Edits to a nanobody designed against a bacterial iron-only hydrogenase system regulator

Target, the iron-only hydrogenase system regulator: MSQDNHYILGIHVDDRIKRASDVQQLLTDYGCNIKTRIGLHEVTGNFCAGFGLILLEMIGDADKIGELAKKLDAIEGVSIQQMVFEHP

Starting nanobody, numbered sequentially along its chain: QVQLVESGGGSVQAGGSLRLSCAASGSTVSRLVMGWYRQAPGKQRELVAAINIYGSISYADFVKGRFTISRDNAKNTVYLQMNSLKPEDTAVYYCKAKKVNDNLRVPSPRYWGQGTQVTVSS

Co-folded model of the target and the binder:
């Protein structure tokens, strides 16, 4: 019986739009729902840089997790995807 | 399925004003993250202003209080009031919409208008 799903949120932030402070505010507001936060930076090279990627391991109520994802997705320059891994 | 039509562009002398309109169809603007972008020849497209579904507004630093974004839900239209125009504001201005979905699956769809030219003479 599955009780505890593992939720991962992927947050892609276009740094050229300068919305990182709005993202940080939401992560602070939902800090109790975030077990692990990993910031990934752009790979250096000659391609257009300026994107950030944040991976969140979520904890707590699925409704709270969904609420955060919707608020993040509403920020211009931010893209959200979720992975859900079910427990056997 | 969201369609965006910009209007209100044109030529104006420095210091002048223009009001851009972006009429949306296929969804109500109250469910869209709306933004204005601009692109000058040989430059990357850059954000000018955005308004989200919660009414939160953001502006690029170069706007410096000269431009105002607004939304009229009754007309399903978003506006960009541009005052104190400078030659550096010369660009094609694009309206962008992002349709925010209620689920957590894939990235929300994005839509662009065709653009409207703004030319500011010195």
């Amino acid at each position: 019986m599955s009780q505890d799903n593992h939720y991962i949120l992927g947050i892609h932030v276009d740094d050229r739009i300068k919305r990182a402070s709005d993202v940080q505010q939401l992560l602070t507001d939902y800090g109790c729902n975030i077990k692990t936060r990993i910031g990934l930076h752009e790979v250096t090279g000659n391609f257009c840089a300026g994107f950030g990627l944040i991976l969140l391991e979520m904890i707590g109520d699925a409704d709270k997790i969904g609420e955060l994802a919707k608020k993040l997705d509403a920020i211009e320059g931010v893209s959200i995807q979720q992975m859900v891994f079910e427990h056997p | 399925q969201v369609q965006l039509v910009e209007s209100g562009g044109g030529s104006v002398q420095a210091g002048g004003s223009l009001r851009l309109s972006c009429a949306a169809s296929g969804s109500t603007v109250s469910r869209l993250v709306m933004g204005w972008y601009r692109q000058a020849p040989g430059k990357q497209r850059e954000l000018v202003a955005a308004i989200n579904i919660y009414g939160s507004i953001s502006y690029a630093d170069f706007v410096k209080g000269r431009f105002t974004i607004s939304r009229d839900n009754a007309k399903n239209t978003v506006y960009l009031q541009m005052n104190s125009l400078k030659p550096e504001d010369t660009a094609v201005y694009y309206c962008k919409a992002k349709k925010v979905n209620d689920n957590l699956r894939v990235p929300s769809p994005r839509y662009w208008g065709q653009g409207t030219q703004v030319t500011v003479s010195s």

All structures and binding effects described here came from computation, and none was measured.

Step 1. With Asn52→Ser, Lys96→Thr, Leu104→Ile and Val106→Trp, predicted binding went down, and the starting design remained the current lead. The variant could not be placed reliably. Lys96, in CDR3, had formed a salt bridge with target Glu76 that neutral threonine cannot make, one possible cost among these edits.

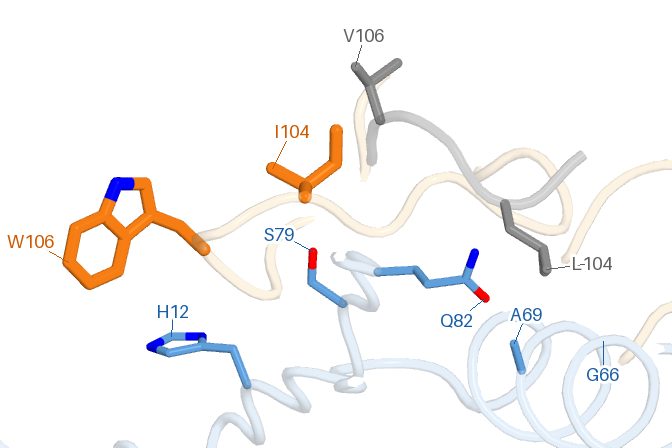
Leu104→Ile and Val106→Trp overlaid on the earlier pose near target Ala69, Ser79 and Gln82, with old side chains gray, new ones orange and target residues blue. The close-ups each come from a single predicted structure, whose polar contacts are dashed; only those that persist from model to model count as bonds in the text.

Step 2. Asn52→Met, Lys98→Tyr, Asn101→Asp and Val106→Trp left the current lead as the better predicted binder. Lys98 had paired with target Asp73 and hydrogen-bonded to the backbone of Asp73, Ile75 and Val78. Tyrosine lacks the charged amine suited to that role, although the variant's uncertain pose left the cause open.

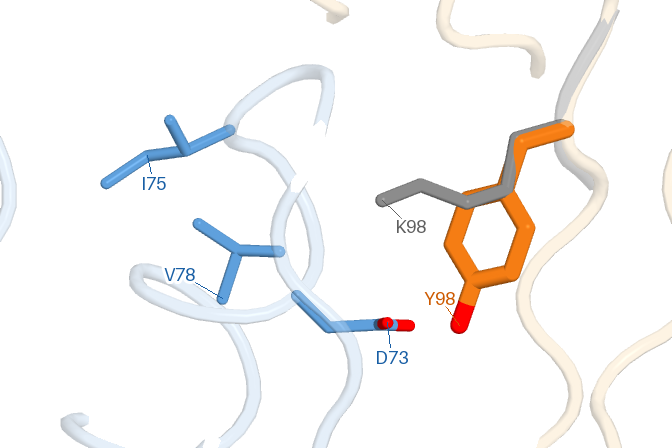
Lys98→Tyr overlaid on the earlier pose beside target Asp73, Ile75 and Val78.

Step 3. Val106→Ile and Pro107→Asn left modelled binding essentially untouched and were not kept. These CDR3 residues had lain along a target strand, Val106 grazing Ile80 and Pro107 resting against Gln81. Their replacements could not be located with confidence.

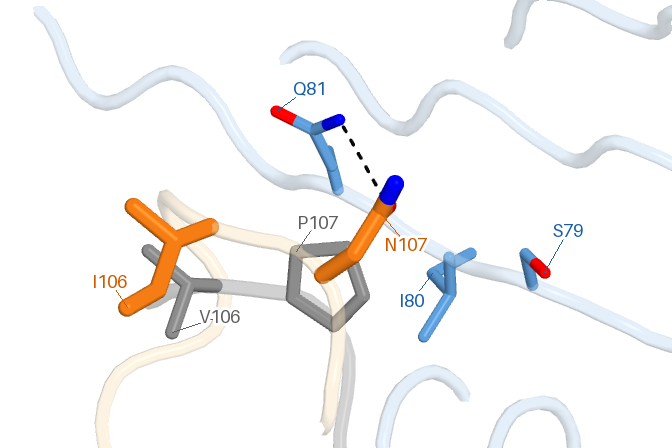
Pro107→Asn and Val106→Ile near target Ser79, Ile80 and Gln81.

Step 4. Lys96→Arg and Leu104→Tyr made no clear difference to predicted binding, so the lead stood. No dependable pose emerged, but arginine preserves the charge that had faced target Glu76, and tyrosine might still cover target Gln82 as leucine had.

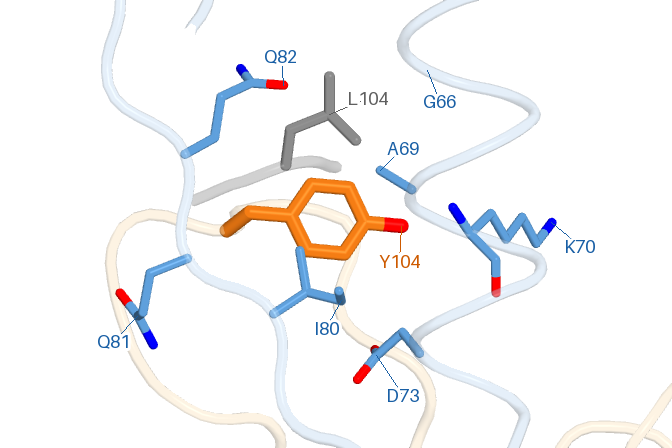
Leu104→Tyr among target Ala69, Lys70, Asp73 and Gln82.

Step 5. With Asn52→Tyr and Arg110→Thr, the nanobody ranked below the current lead as a predicted binder. Asn52, in CDR2, had sat against target Ala74, while Arg110 had only brushed target Val78 and Ser79. Without a trustworthy pose, the contacts did not explain the decline.

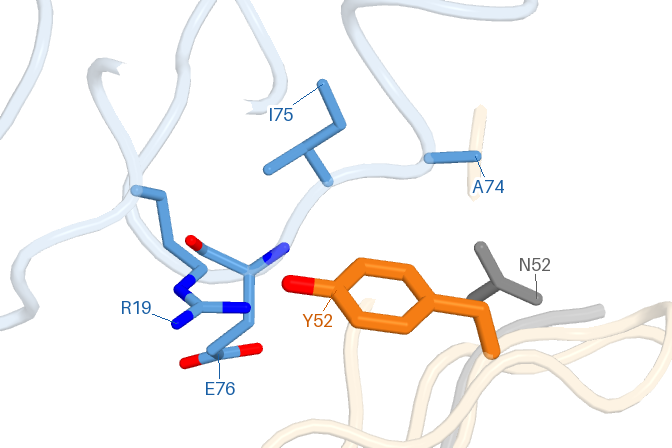
Asn52→Tyr overlaid on the earlier pose near target Arg19, Ala74 and Glu76.

Step 6. Under Asp102→Gly and Arg110→Ser, predicted binding stayed put, and neither edit was retained. The salt bridge from Asp102 to target Lys70 disappeared, as did the light touch of Arg110 on the target strand. Neither contact seemed essential in this design.

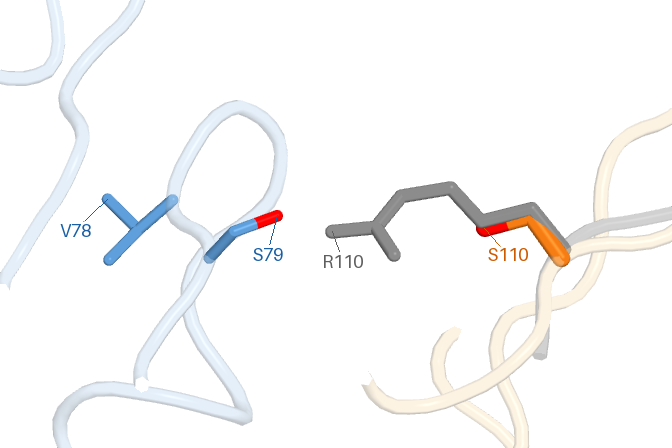
Arg110→Ser beside target Val78 and Ser79.

Step 7. Arg105→Thr and Pro107→Arg gave a variant predicted to outperform the current lead, which it replaced. Thr105 settled against target Gln82, which Arg105 had hardly reached, and Arg107 kept the contact with target Gln81. The unedited Leu104 gained packing against Lys70 and Asp73 on the target helix, suggesting that removing the rigid proline and shortening residue 105 let CDR3 seat more closely.

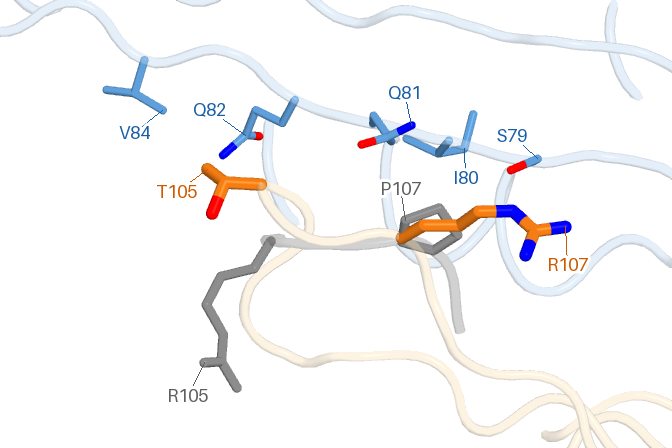
Pro107→Arg and Arg105→Thr along target Ser79, Gln81 and Gln82.

Step 8. Tyr54→Glu, Ser58→Asp, Val100→Ile and Asp102→Glu improved modelled binding, and all were carried forward. In CDR2, Asp58 formed salt bridges with target Lys18 and Arg19, where serine had merely skimmed Arg19, and the backbone of binder Tyr59 gained a hydrogen bond to Lys18. Glu54 gave up tyrosine's packing on target Lys71 and Ala74. Ile100 still covered target Asp73 and Ala74 but no longer Lys70, which stayed paired with Glu102. Matching an acid to the basic target loop plausibly helped, though no edit was tested alone.

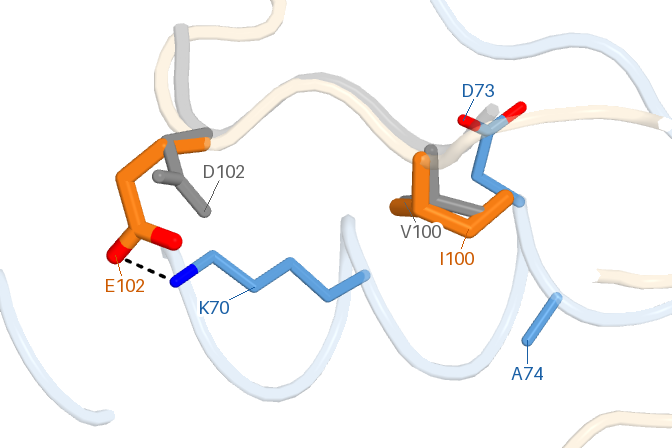
Val100→Ile and Asp102→Glu against target Lys70, Asp73 and Ala74.

Step 9. Ala50→Arg and Ile53→Tyr made predicted binding far worse and were discarded. Ala50 had fitted against target Glu76, whereas Ile53 had no persistent partner. The pose became uncertain, perhaps because arginine, despite its complementary charge, was too large for alanine's space.

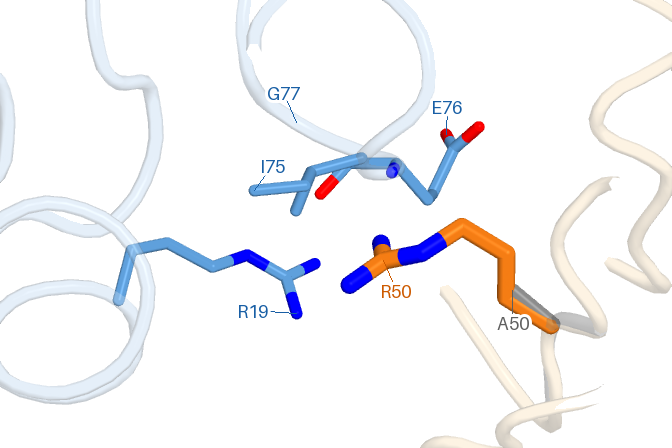
Ala50→Arg overlaid on the earlier pose near target Arg19, Ile75 and Glu76.

Step 10. With Thr105→Arg and Arg107→Pro, the nanobody ranked far below the current lead in predicted binding. This reversal of step 7 removed the hydrogen bond that Arg107 had by then formed with target Ser79. Arg105 leaned on target Val84, but binder Leu104 lost target Asp73 and Ile80, and binder Ile100 lost Ala74. The Thr105 and Arg107 pair thus appeared to support the packing of its neighbours.

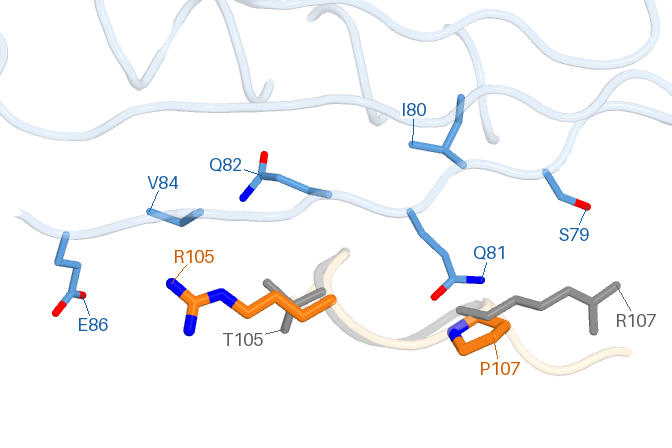
Thr105→Arg and Arg107→Pro along target Ser79, Gln81 and Val84.

Step 11. With Ile53→Val, Lys98→Arg, Ile100→Val and Leu104→Asn, predicted binding fell sharply, and no reliable pose remained. Leu104 had nestled among target Ala69, Lys70, Asp73 and Ile80, a space that polar asparagine would probably fill poorly. Arginine might also have failed to reproduce the hydrogen bonds of Lys98 to the target backbone.

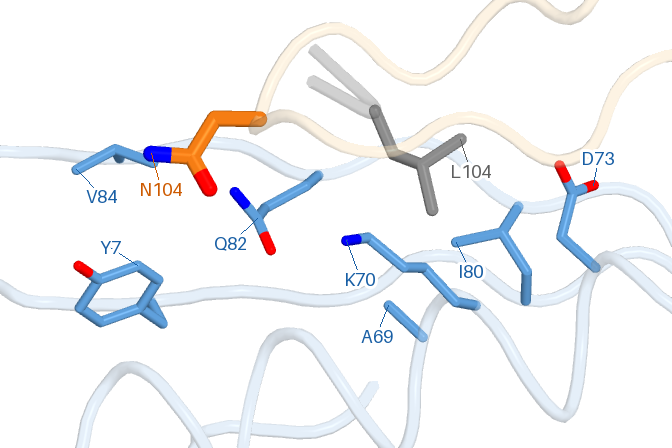
Leu104→Asn overlaid on the earlier pose among target Ala69, Lys70, Asp73 and Ile80.

Step 12. Ile100→Pro and Leu104→Val left the current lead ahead in computed binding. Pro100 scarcely met target Asp73 and no longer covered Ala74. Val104 kept target Ala69 and its backbone hydrogen bond with Gln82, but lost Lys70, Asp73 and Ile80. Both replacements seemed too short to maintain the packing.

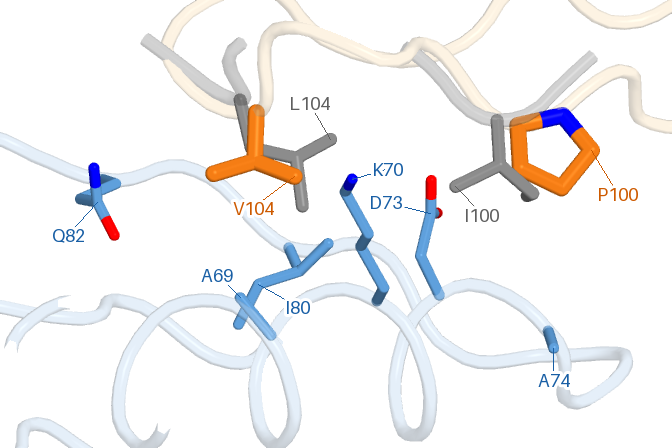
Leu104→Val and Ile100→Pro near target Ala69, Asp73, Ala74 and Ile80.

Step 13. Asp58→Lys and Arg107→Ser severely compromised modelled binding and were dropped. The new pose was uncertain, but lysine would bring positive charge to target Lys18 and Arg19, the former partners of Asp58. Serine would also lack the reach with which Arg107 had engaged target Ser79 and Gln81.

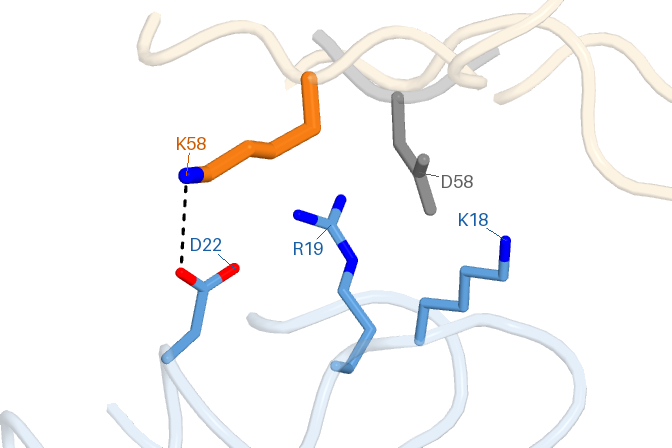
Asp58→Lys near target Lys18, Arg19 and Asp22.

Step 14. Asn52→Asp and Leu104→Ile made the nanobody a much poorer predicted binder. Asp52 only grazed target Ala74, and binder Asp58 lost its bridge to target Lys18. Like valine, Ile104 kept target Ala69 and Gln82 but lost Lys70, Asp73 and Ile80. Since isoleucine matches leucine in size, branching next to the backbone may have been the difficulty.

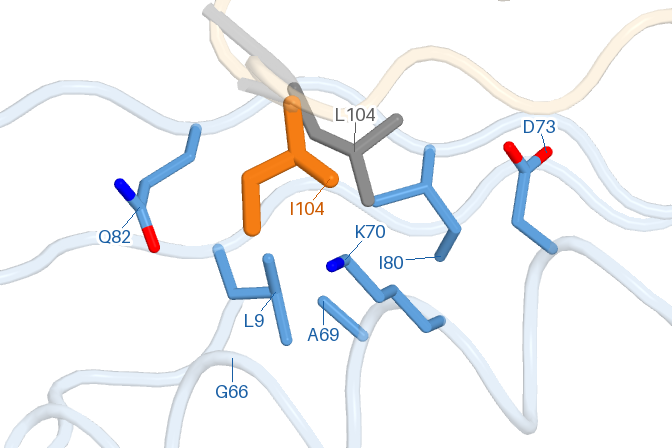
Leu104→Ile among target Ala69, Lys70, Asp73 and Ile80.

Step 15. With Ile100→Tyr, Asn101→Gly, Glu102→Asp and Ser108→Asp, predicted binding ranked far below that of the current lead. Ser108 had hydrogen-bonded to target Asp73, which another aspartate could repel, and tyrosine may have crowded the helix surface that Ile100 had covered. No secure pose was available to check either inference.

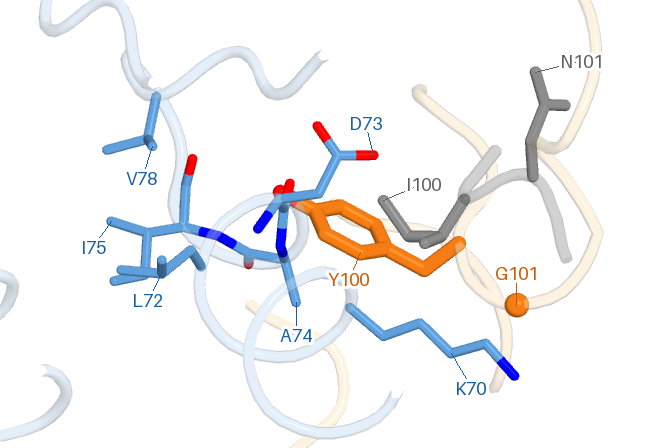
Ile100→Tyr and Asn101→Gly overlaid on the earlier pose near target Lys70, Asp73 and Ala74.

Step 16. Under Asn52→Ser, Asp58→Lys, Ile100→Val and Arg107→Ser, predicted binding dropped steeply, with the pose again unresolved. The variant contained both edits from step 13, which had sufficed for a large decline. Any added effect of shortening residues 52 and 100, both near target Ala74, could not be separated.

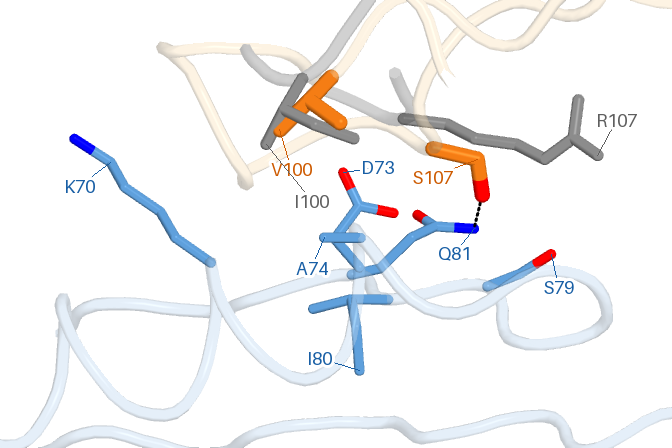
Ile100→Val and Arg107→Ser near target Asp73, Ala74, Ser79 and Gln81.

Step 17. Ile53→Met and Arg110→His left the current lead as the stronger predicted binder. Met53 just reached target Ala74, and His110 touched target Ser79 lightly. Elsewhere, binder Val33 lost its packing on target Glu76 and binder Ile100 lost Ala74, suggesting that these peripheral edits had shifted the fit.

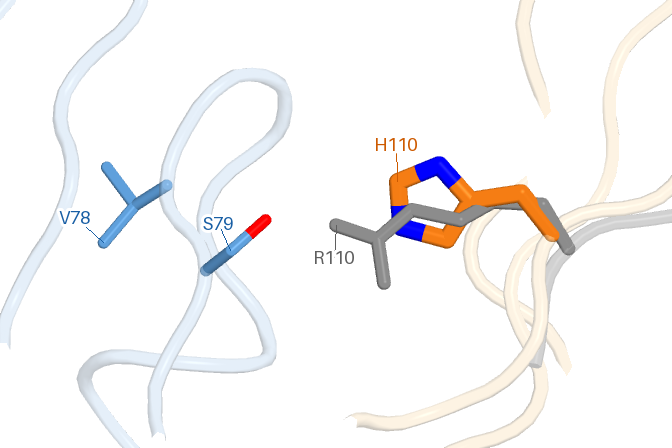
Arg110→His beside target Val78 and Ser79.

Step 18. Asn52→His and Tyr59→Phe improved predicted binding, and both were kept. Where asparagine had made only glancing contacts, His52 packed against target Arg19 and Ile75 and hydrogen-bonded to Arg19 and the Glu76 backbone. Binder Glu54 and Ser56 also engaged Arg19, while Asp58 traded its salt bridge with target Lys18 for packing. Phe59 preserved the backbone hydrogen bond to Lys18. Histidine's compact ring, able to donate and accept hydrogen bonds, was the likelier contributor, though the edits were not separated.

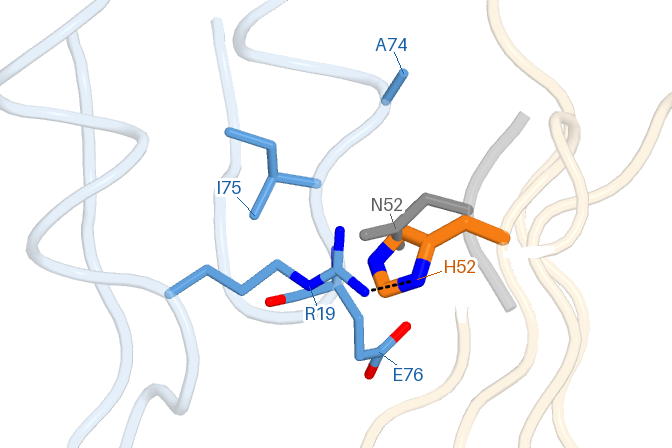
Asn52→His among target Arg19, Ala74, Ile75 and Glu76.

The step 18 design was the best overall, predicted to bind far better than the start, with moderate confidence in its interface.

Final nanobody: QVQLVESGGGSVQAGGSLRLSCAASGSTVSRLVMGWYRQAPGKQRELVAAIHIEGSIDFADFVKGRFTISRDNAKNTVYLQMNSLKPEDTAVYYCKAKKINENLTVRSPRYWGQGTQVTVSS

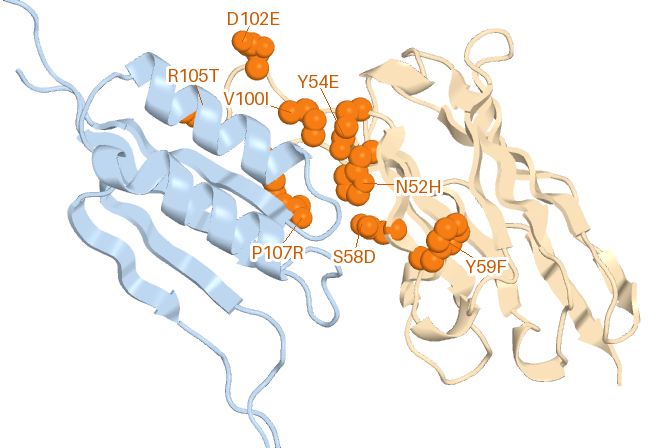
The final complex, with the target pale blue, the binder pale orange and side chains that differ from the start as orange spheres.

The predictions favored an acidic surface facing the target's basic loop. Binder Glu54 and Asp58, joined by His52 and Ser56, met target Arg19, while framework Glu46 and Asp61 paired with target Arg16 and Lys18. The target's acids were met by donors: binder Lys96 and Tyr37 at Glu76, with a small Ala50 alongside, and binder Ser108 at Asp73. Binder Lys98 held the neighbouring target backbone.

Against the target helix, the models favored aliphatic packing by binder Ile100 and Leu104, while the salt bridge from binder position 102 to target Lys70 seemed less important. Along the target strand they favored the binder's Thr105 and Arg107 together. Although edits always came in groups, the predictions argued against bulk at binder position 50, positive charge at 58, replacement of Lys98, shorter or β-branched residues at 104, and an acid at 108.